Designing a minibinder against a Bradyrhizobium DMP19 protein

The surface covered by the binder was mostly helical, with a hydrophobic patch bordered by acidic side chains and a short loop. It belonged to a DNA mimic protein DMP19 C-terminal domain-containing protein from Bradyrhizobium.

Target sequence: MRNADPDAFINTAIEVGSRALRDGRGIGALDADQRLVYLISEAEVLCDMEGIDSFLDRYFPQWMEETASAFAEVGAAEIAVALRAIDADTIHEDPLLDRANDLITSRAGYGYEAVRQAVERRLTKRSP

Starting binder, 63 residues: SRRYMSKRLLKVIEYLIEELPESREEVKELKEIVSEPDLSEEDYEEAFLILFDMYIEAIGRER

Structure prediction before any mutation:
Amino acid sequence: MRNADPDAFINTAIEVGSRALRDGRGIGALDADQRLVYLISEAEVLCDMEGIDSFLDRYFPQWMEETASAFAEVGAAEIAVALRAIDADTIHEDPLLDRANDLITSRAGYGYEAVRQAVERRLTKRSP
Amino acid sequence: SRRYMSKRLLKVIEYLIEELPESREEVKELKEIVSEPDLSEEDYEEAFLILFDMYIEAIGRER
């Protein structure tokens, strides 16, 4: 029932996440709702700027399932499937990586409003 | 040095120059840095991190 502002939460998650990485604390310092936002943002930015290899260098394997689940939660089912296809056996297969990268850079199946709505649902749940 | 500046990074830099006019000179300076063919990996990563921070905040604010 609280005043839940998903836009403000998203901005804060990005600021806190960026600071946690800069300080060497890692994204484990974020709570799960913040990580939903930050992992999607990291995937978007790293794929846009350098390509999915840069995202994998930072987040494979520990954060891969959480990232795929975050994309599924915001409606990006194809991105979630593509990320789940990448594991220790397949991480060097260029077609799989190119597929995931293309889907992420095109924001396949979601947009900001879908992220905002997922955050809003999460904020509603933590509010008794 | 890893390699040449990618087309991906160039597109993001052009976006930042257009969308963040107040930071345009800083972004152009960073573009020159990451374009250097003999740039050390450490210097590239430092400049990349600054561009990264600008970009993640820019796209978070627009949406």
């Amino acid at each position: 029932m609280r005043n839940a502002d998903p836009d403000a939460f998203i901005n804060t998650a990005i600021e806190v996440g960026s600071r946690a990485l800069r300080d060497g604390r890692g994204i484990g310092a974020l709570d799960a709702d913040q990580r939903l936002v930050y992992l999607i943002s990291e995937a978007e930015v790293l794929c846009d700027m350098e390509g999915i290899d840069s995202f994998l260098d930072r987040y494979f394997p520990q954060w891969m399932e959480e990232t795929a689940s975050a994309f599924a939660e915001v409606g990006a089912a194809e991105i979630a499937v593509a990320l789940r296809a990448i594991d220790a056996d397949t991480i060097h297969e260029d077609p799989l990586l190119d597929r995931a990268n293309d889907l992420i850079t095109s924001r396949a199946g979601y947009g900001y409003e879908a992220v905002r709505q997922a955050v809003e649902r999460r904020l509603t749940k933590r509010s008794p | 040095s890893r390699r040449y500046m990618s087309k991906r990074l160039l597109k993001v830099i052009e976006y930042l120059i257009e969308e963040l006019p107040e930071s345009r000179e800083e972004v152009k300076e960073l573009k020159e840095i990451v374009s250097e063919p003999d740039l050390s990996e450490e210097d590239y990563e430092e400049a990349f991190l600054i561009l990264f921070d600008m970009y993640i905040e820019a796209i978070g604010r627009e949406r």

The binder's first and third helices met around target M49, and the third continued across target V45 and I14, with the final residue reaching target Y112. Below, residues belong to the binder unless marked as the target's. Each mutant was made from, and compared with, the best design so far, called the baseline. All structures and binding effects are computational estimates that only experiments could confirm.

Mutant 1. R8->Y/I59->V changed an arginine in the first helix that lay against target M49, E50 and G51, and an isoleucine in the third that touched target V45. The pair was predicted to bind much more weakly and was dropped. No reliable binding mode emerged, and the loss could not be assigned to either mutation.

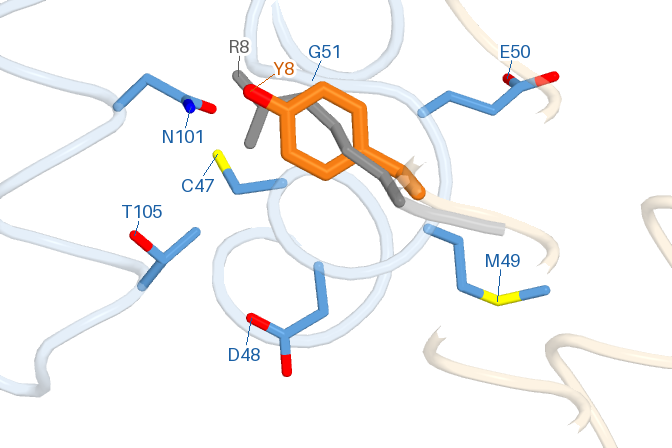
R8->Y, overlaid on the earlier pose near target M49, E50 and G51, with the old side chain gray, the new one orange and target residues blue. Here and below, any dashes link polar atoms that lie close in one sampled model; a bond that most other predictions lack is treated as absent in the text.

Mutant 2. F48->H replaced a third-helix ring that rested on target M49 and E50. This was computed to be highly unfavorable, and no dependable pose was found. Histidine is smaller and more polar, so it probably made a poor cover for the methionine.

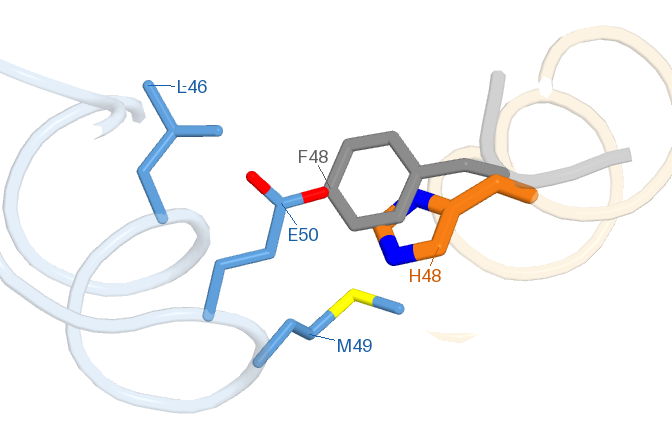
F48->H beside target L46, M49 and E50.

Mutant 3. R2->N altered the N-terminal loop, where the arginine had no lasting contact with the target. It was predicted to bind much more tightly and became the baseline. The asparagine made no steady contact either, while R8 lost its packing on target M49, and I56 its packing on target I14 and S41. These contacts did not explain the gain.

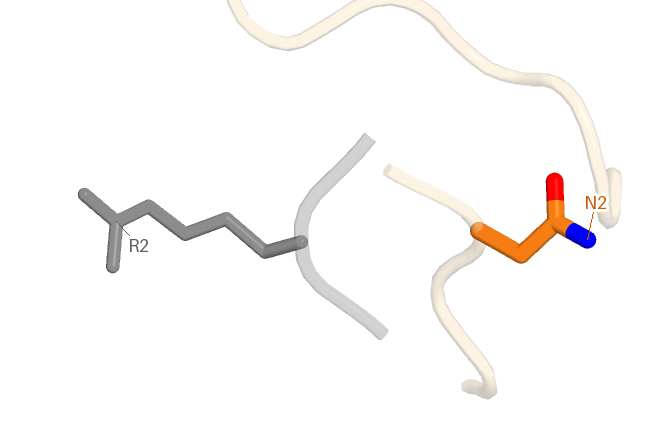
R2->N, with the old binder overlaid on the new pose and no target residue close enough to draw.

Mutant 4. G60->K added a long, positive side chain near the end of the third helix, where glycine had made no steady contact. It was predicted to be strongly deleterious and was set aside. The complex could not be modelled with confidence, leaving the cause unclear.

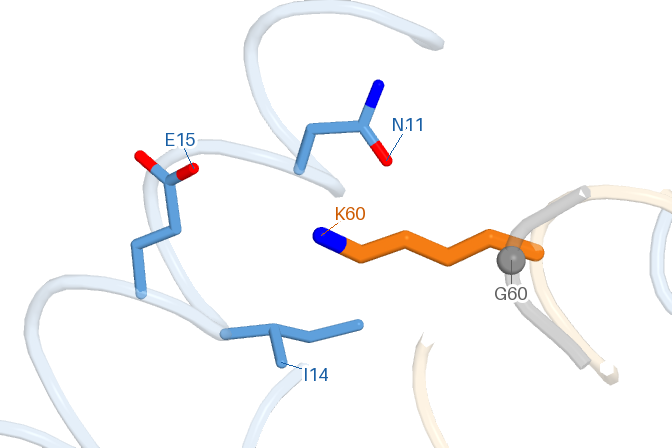
G60->K near target N11, I14 and E15.

Mutant 5. R8->H shortened the residue lying on target E50 and G51. This mutant was expected to be a weaker binder, so arginine stayed. Histidine kept the contact with target E50 but lost target G51, although I56 now packed against target V45. Arginine's reach and positive charge may have suited this acidic edge better.

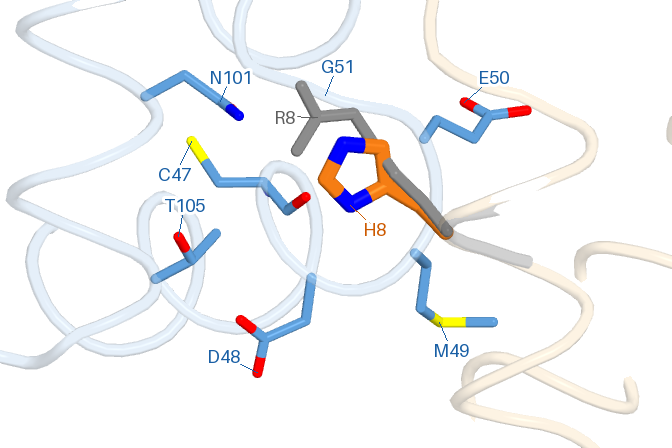
R8->H at the target segment containing E50 and G51.

Mutant 6. L9->V/L51->V trimmed two leucines: L9, whose backbone hydrogen-bonded to that of target M49, and L51, which only grazed the same methionine. Together they were predicted to weaken binding greatly, and no trustworthy pose remained. Valine branches close to the backbone and favors helices less than leucine, which might have mattered at either position.

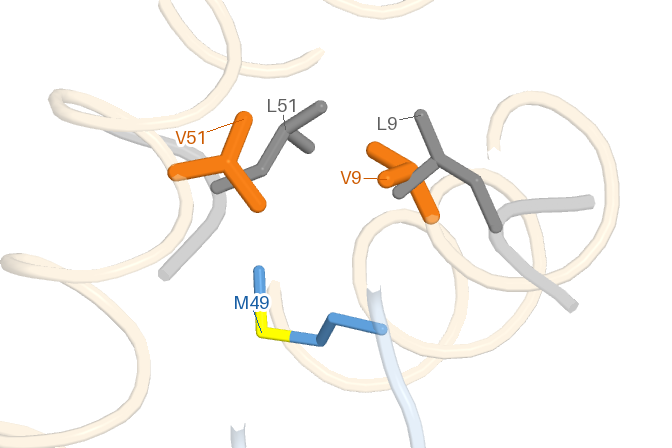
L9->V/L51->V around target M49.

Mutant 7. F48->T put a small, polar residue in place of the ring covering target M49 and E50. Much weaker binding was predicted, with no settled placement on the target. Like the histidine result, this suggested a need for a broad nonpolar surface here.

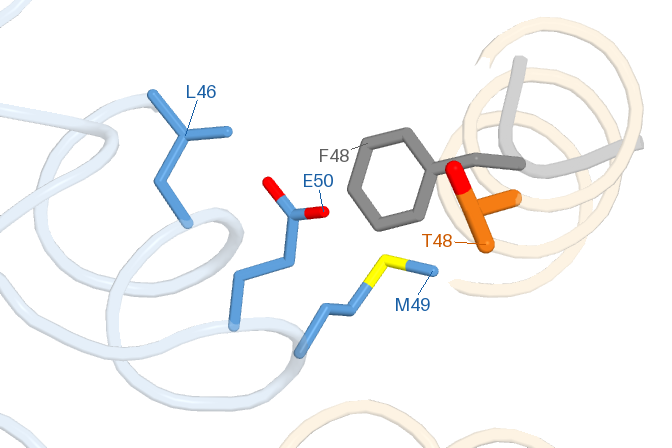
F48->T, overlaid on the earlier pose beside target L46, M49 and E50.

Mutant 8. I56->V/I59->F changed two third-helix residues that brushed target V45, with I56 also lightly touching target I14 and S18. The combination was computed to be very unfavorable. It gave no reliable pose, so the effects of shrinking one side chain and enlarging the other could not be separated.

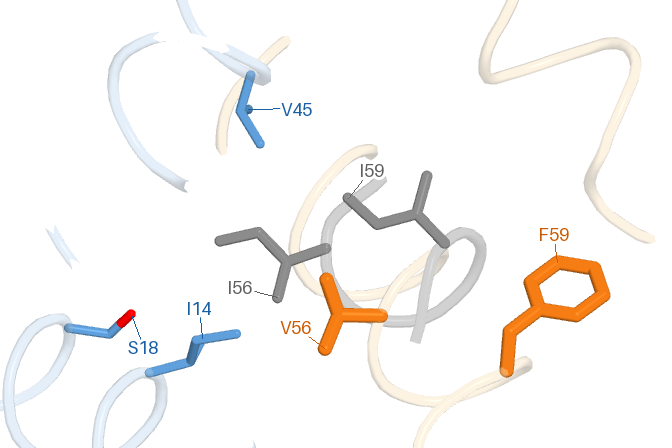
I56->V/I59->F, overlaid on the earlier pose near target I14, S18 and V45.

Mutant 9. Y44->H/F48->W replaced a tyrosine hydrogen-bonded to target E50 and the nearby ring on target M49 and E50. The mutant was expected to be a far weaker binder and was not kept. Tryptophan packed on target L46, M49 and E50 and hydrogen-bonded to the last, but H44 made no steady contact, the binder shifted, and R63 left target Y112. Either the lost tyrosine bond or the larger ring may have disturbed the fit.

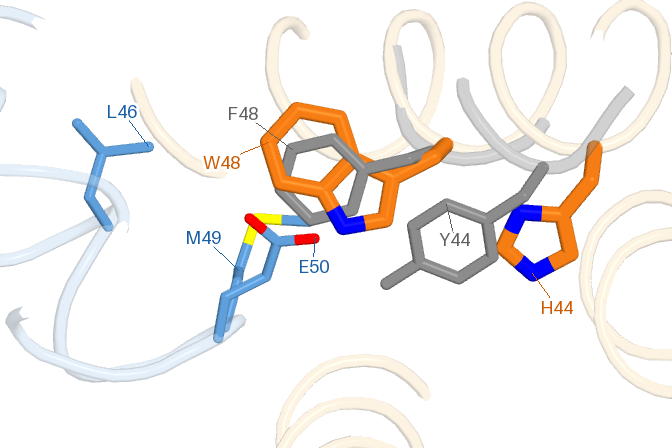
Y44->H/F48->W beside target L46, M49 and E50.

Mutant 10. F52->A removed a third-helix ring that sat on target V45, L46 and M49. This was predicted to be beneficial, and the mutant became the baseline. Alanine touched only target M49, but F48 gained target L46, and I56 packed against target I14 and V45. The bulky ring had probably kept its neighbors from settling onto the surface.

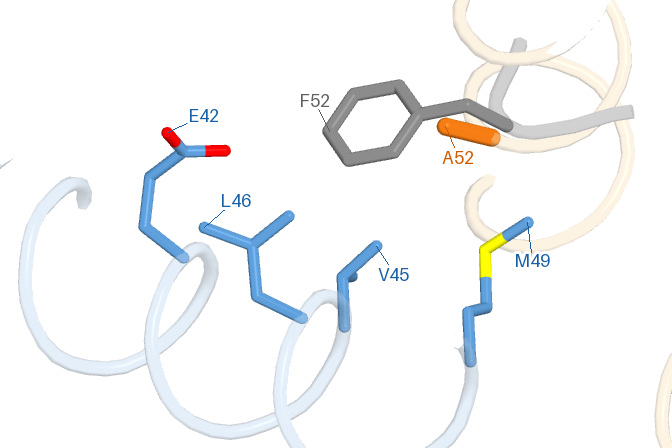
F52->A facing target E42, V45, L46 and M49.

Mutant 11. A52->L enlarged the alanine that touched target M49. The change was predicted to be neutral, and alanine was retained. Leucine reached target V45 as well as M49, and binder E45 formed a salt bridge with target R58. The site apparently had room for leucine, though the added contacts brought no net gain.

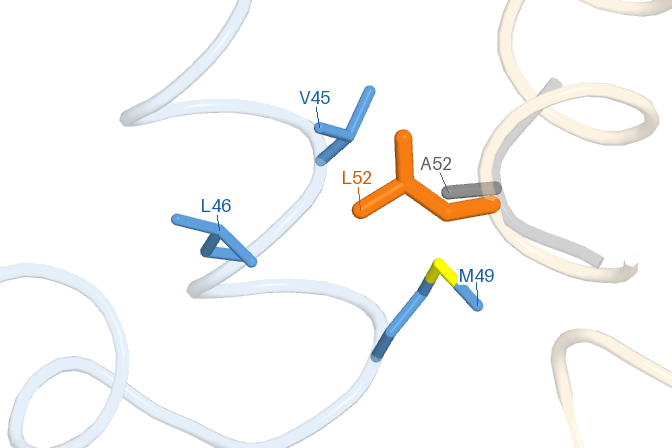
A52->L near target V45, L46 and M49.

Mutant 12. R63->P replaced the final residue, which leaned on target Y112. It was predicted to weaken binding and was discarded. Proline made no lasting contact, presumably because its short, rigid ring could not reach the tyrosine as arginine had.

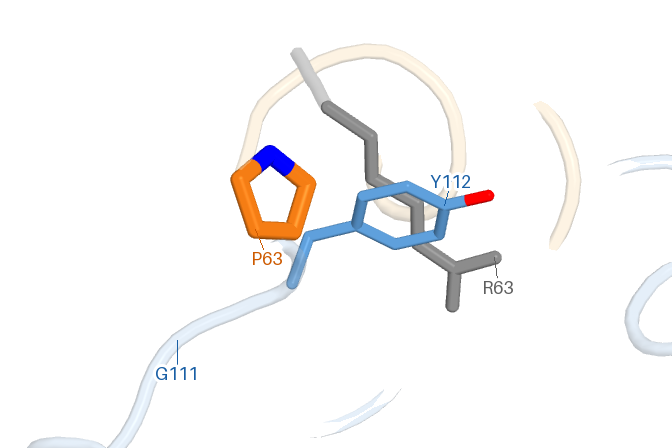
R63->P near target G111 and Y112, with the old binder overlaid on the new pose.

Mutant 13. I56->V took a methyl group from the residue packed against target I14 and V45. Predicted binding was essentially unchanged, and the baseline stood. Valine held on to target I14 but lost target V45, suggesting that the latter contact was dispensable. This cast some suspicion on I59->F in mutant 8, although that baseline had been different.

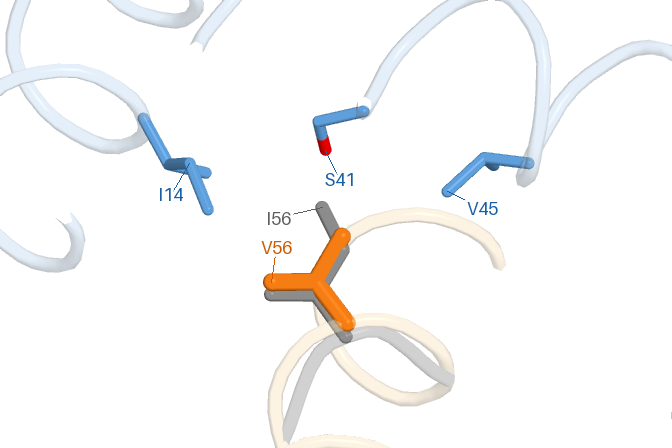
I56->V beside target I14, S41 and V45.

Mutant 14. L51->Y/R63->N altered the leucine skimming target M49 and the arginine on target Y112. The pair was predicted to be severely deleterious, and no credible pose was obtained. Crowding by the tyrosine or lost reach at the tail could have been responsible.

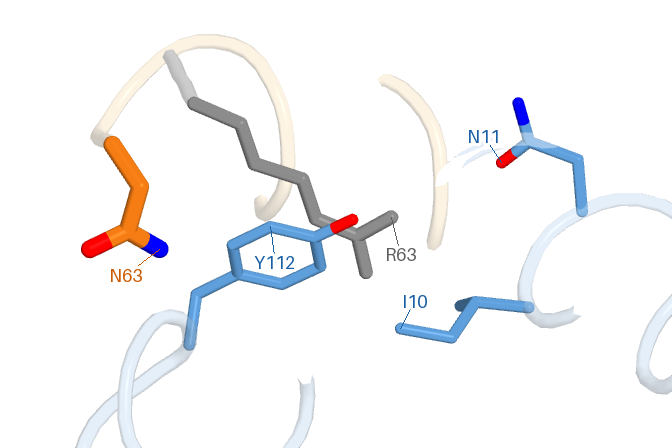
R63->N, overlaid on the earlier pose near target I10, N11 and Y112.

Mutant 15. Y55->F removed the hydroxyl from a third-helix tyrosine that packed on target V45, D48 and M49 and hydrogen-bonded to that aspartate. The mutant was predicted to bind far more weakly, so tyrosine remained. Phenylalanine preserved the packing but lost the hydrogen bond. That pointed to the bond as an anchor, plausibly because a partly covered carboxylate needs a polar partner.

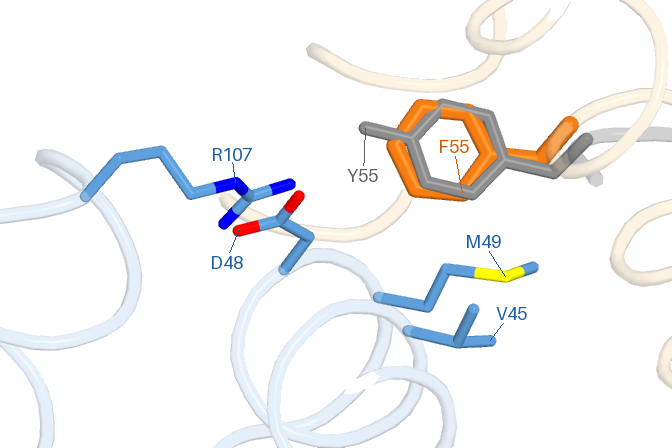
Y55->F among target V45, D48, M49 and R107.

Mutant 16. L9->V, now alone, changed the residue whose backbone bonded to target M49. It was computed to be strongly unfavorable and was rejected. Valine scarcely touched the methionine and the backbone bond disappeared. R8 regained target M49, while I56 lost target I14. Leucine probably held the first helix in position for that bond, and its loss might have been enough to account for mutant 6.

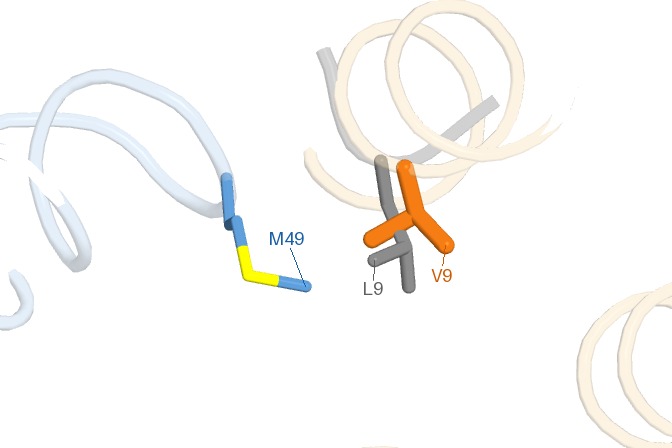
L9->V beside target M49.

Mutant 17. I59->M/G60->K changed adjacent residues at the end of the third helix, neither in steady contact with the target. The pair was predicted to strengthen binding and became the baseline. M59 lightly touched target V45 and R107, K60 grazed target N11, and R63 gained a hydrogen bond to that asparagine. The tail may have been better positioned, but neither mutation could be credited alone. Since G60->K had been computed to be very unfavorable in mutant 4, its effect seemed to depend on the surrounding sequence.

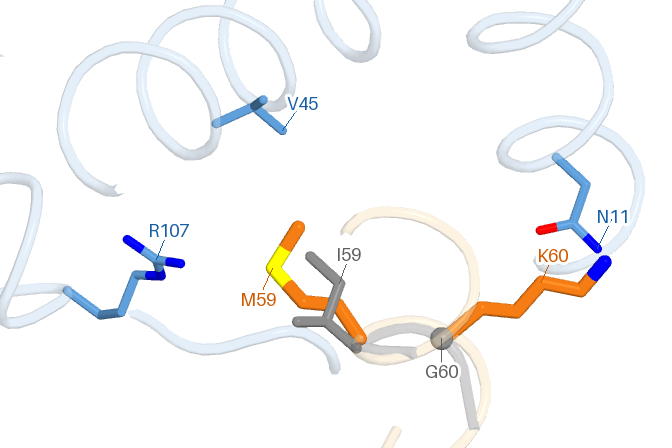
I59->M/G60->K near target N11, V45 and R107.

That mutant was the best design overall, carrying R2->N/F52->A/I59->M/G60->K. It had a confidently modelled interface and was expected to be a much stronger binder than the starting design.

Final binder: SNRYMSKRLLKVIEYLIEELPESREEVKELKEIVSEPDLSEEDYEEAFLILADMYIEAMKRER

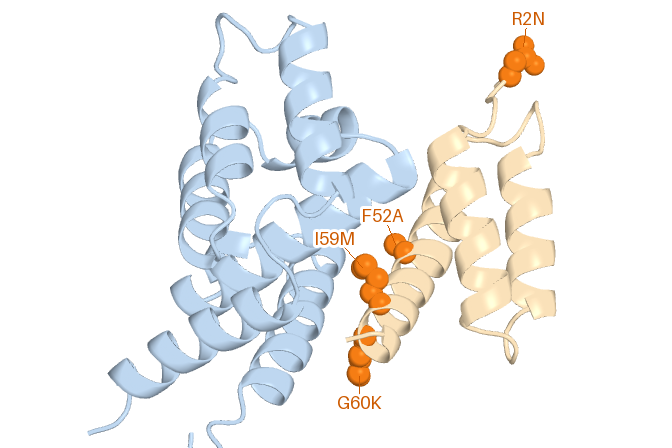
The final complex, with the target pale blue, the binder pale orange and side chains that differ from the start as orange spheres.

The predictions favored a binder that surrounded target M49 with nonpolar side chains and satisfied the acids beside it. That meant phenylalanine at binder position 48, leucine at 9 with its backbone bond, and tyrosine at 55 bonded to target D48. Alanine or leucine suited position 52, isoleucine or valine covered target I14 from 56, and arginines at 8 and 63 reached target E50 and Y112, respectively. The Y44 bond to target E50, the D53 salt bridge with target R22 and the packing of V12 on target D48 and M49 were present in the final design but never tested alone. Asparagine at 2 was favored for unclear reasons, and lysine at 60 only alongside methionine at 59 in the later baseline. The predictions argued against smaller polar residues at 48, phenylalanine at 52 or 55, valine at 9, and shorter replacements for the arginines at 8 and 63.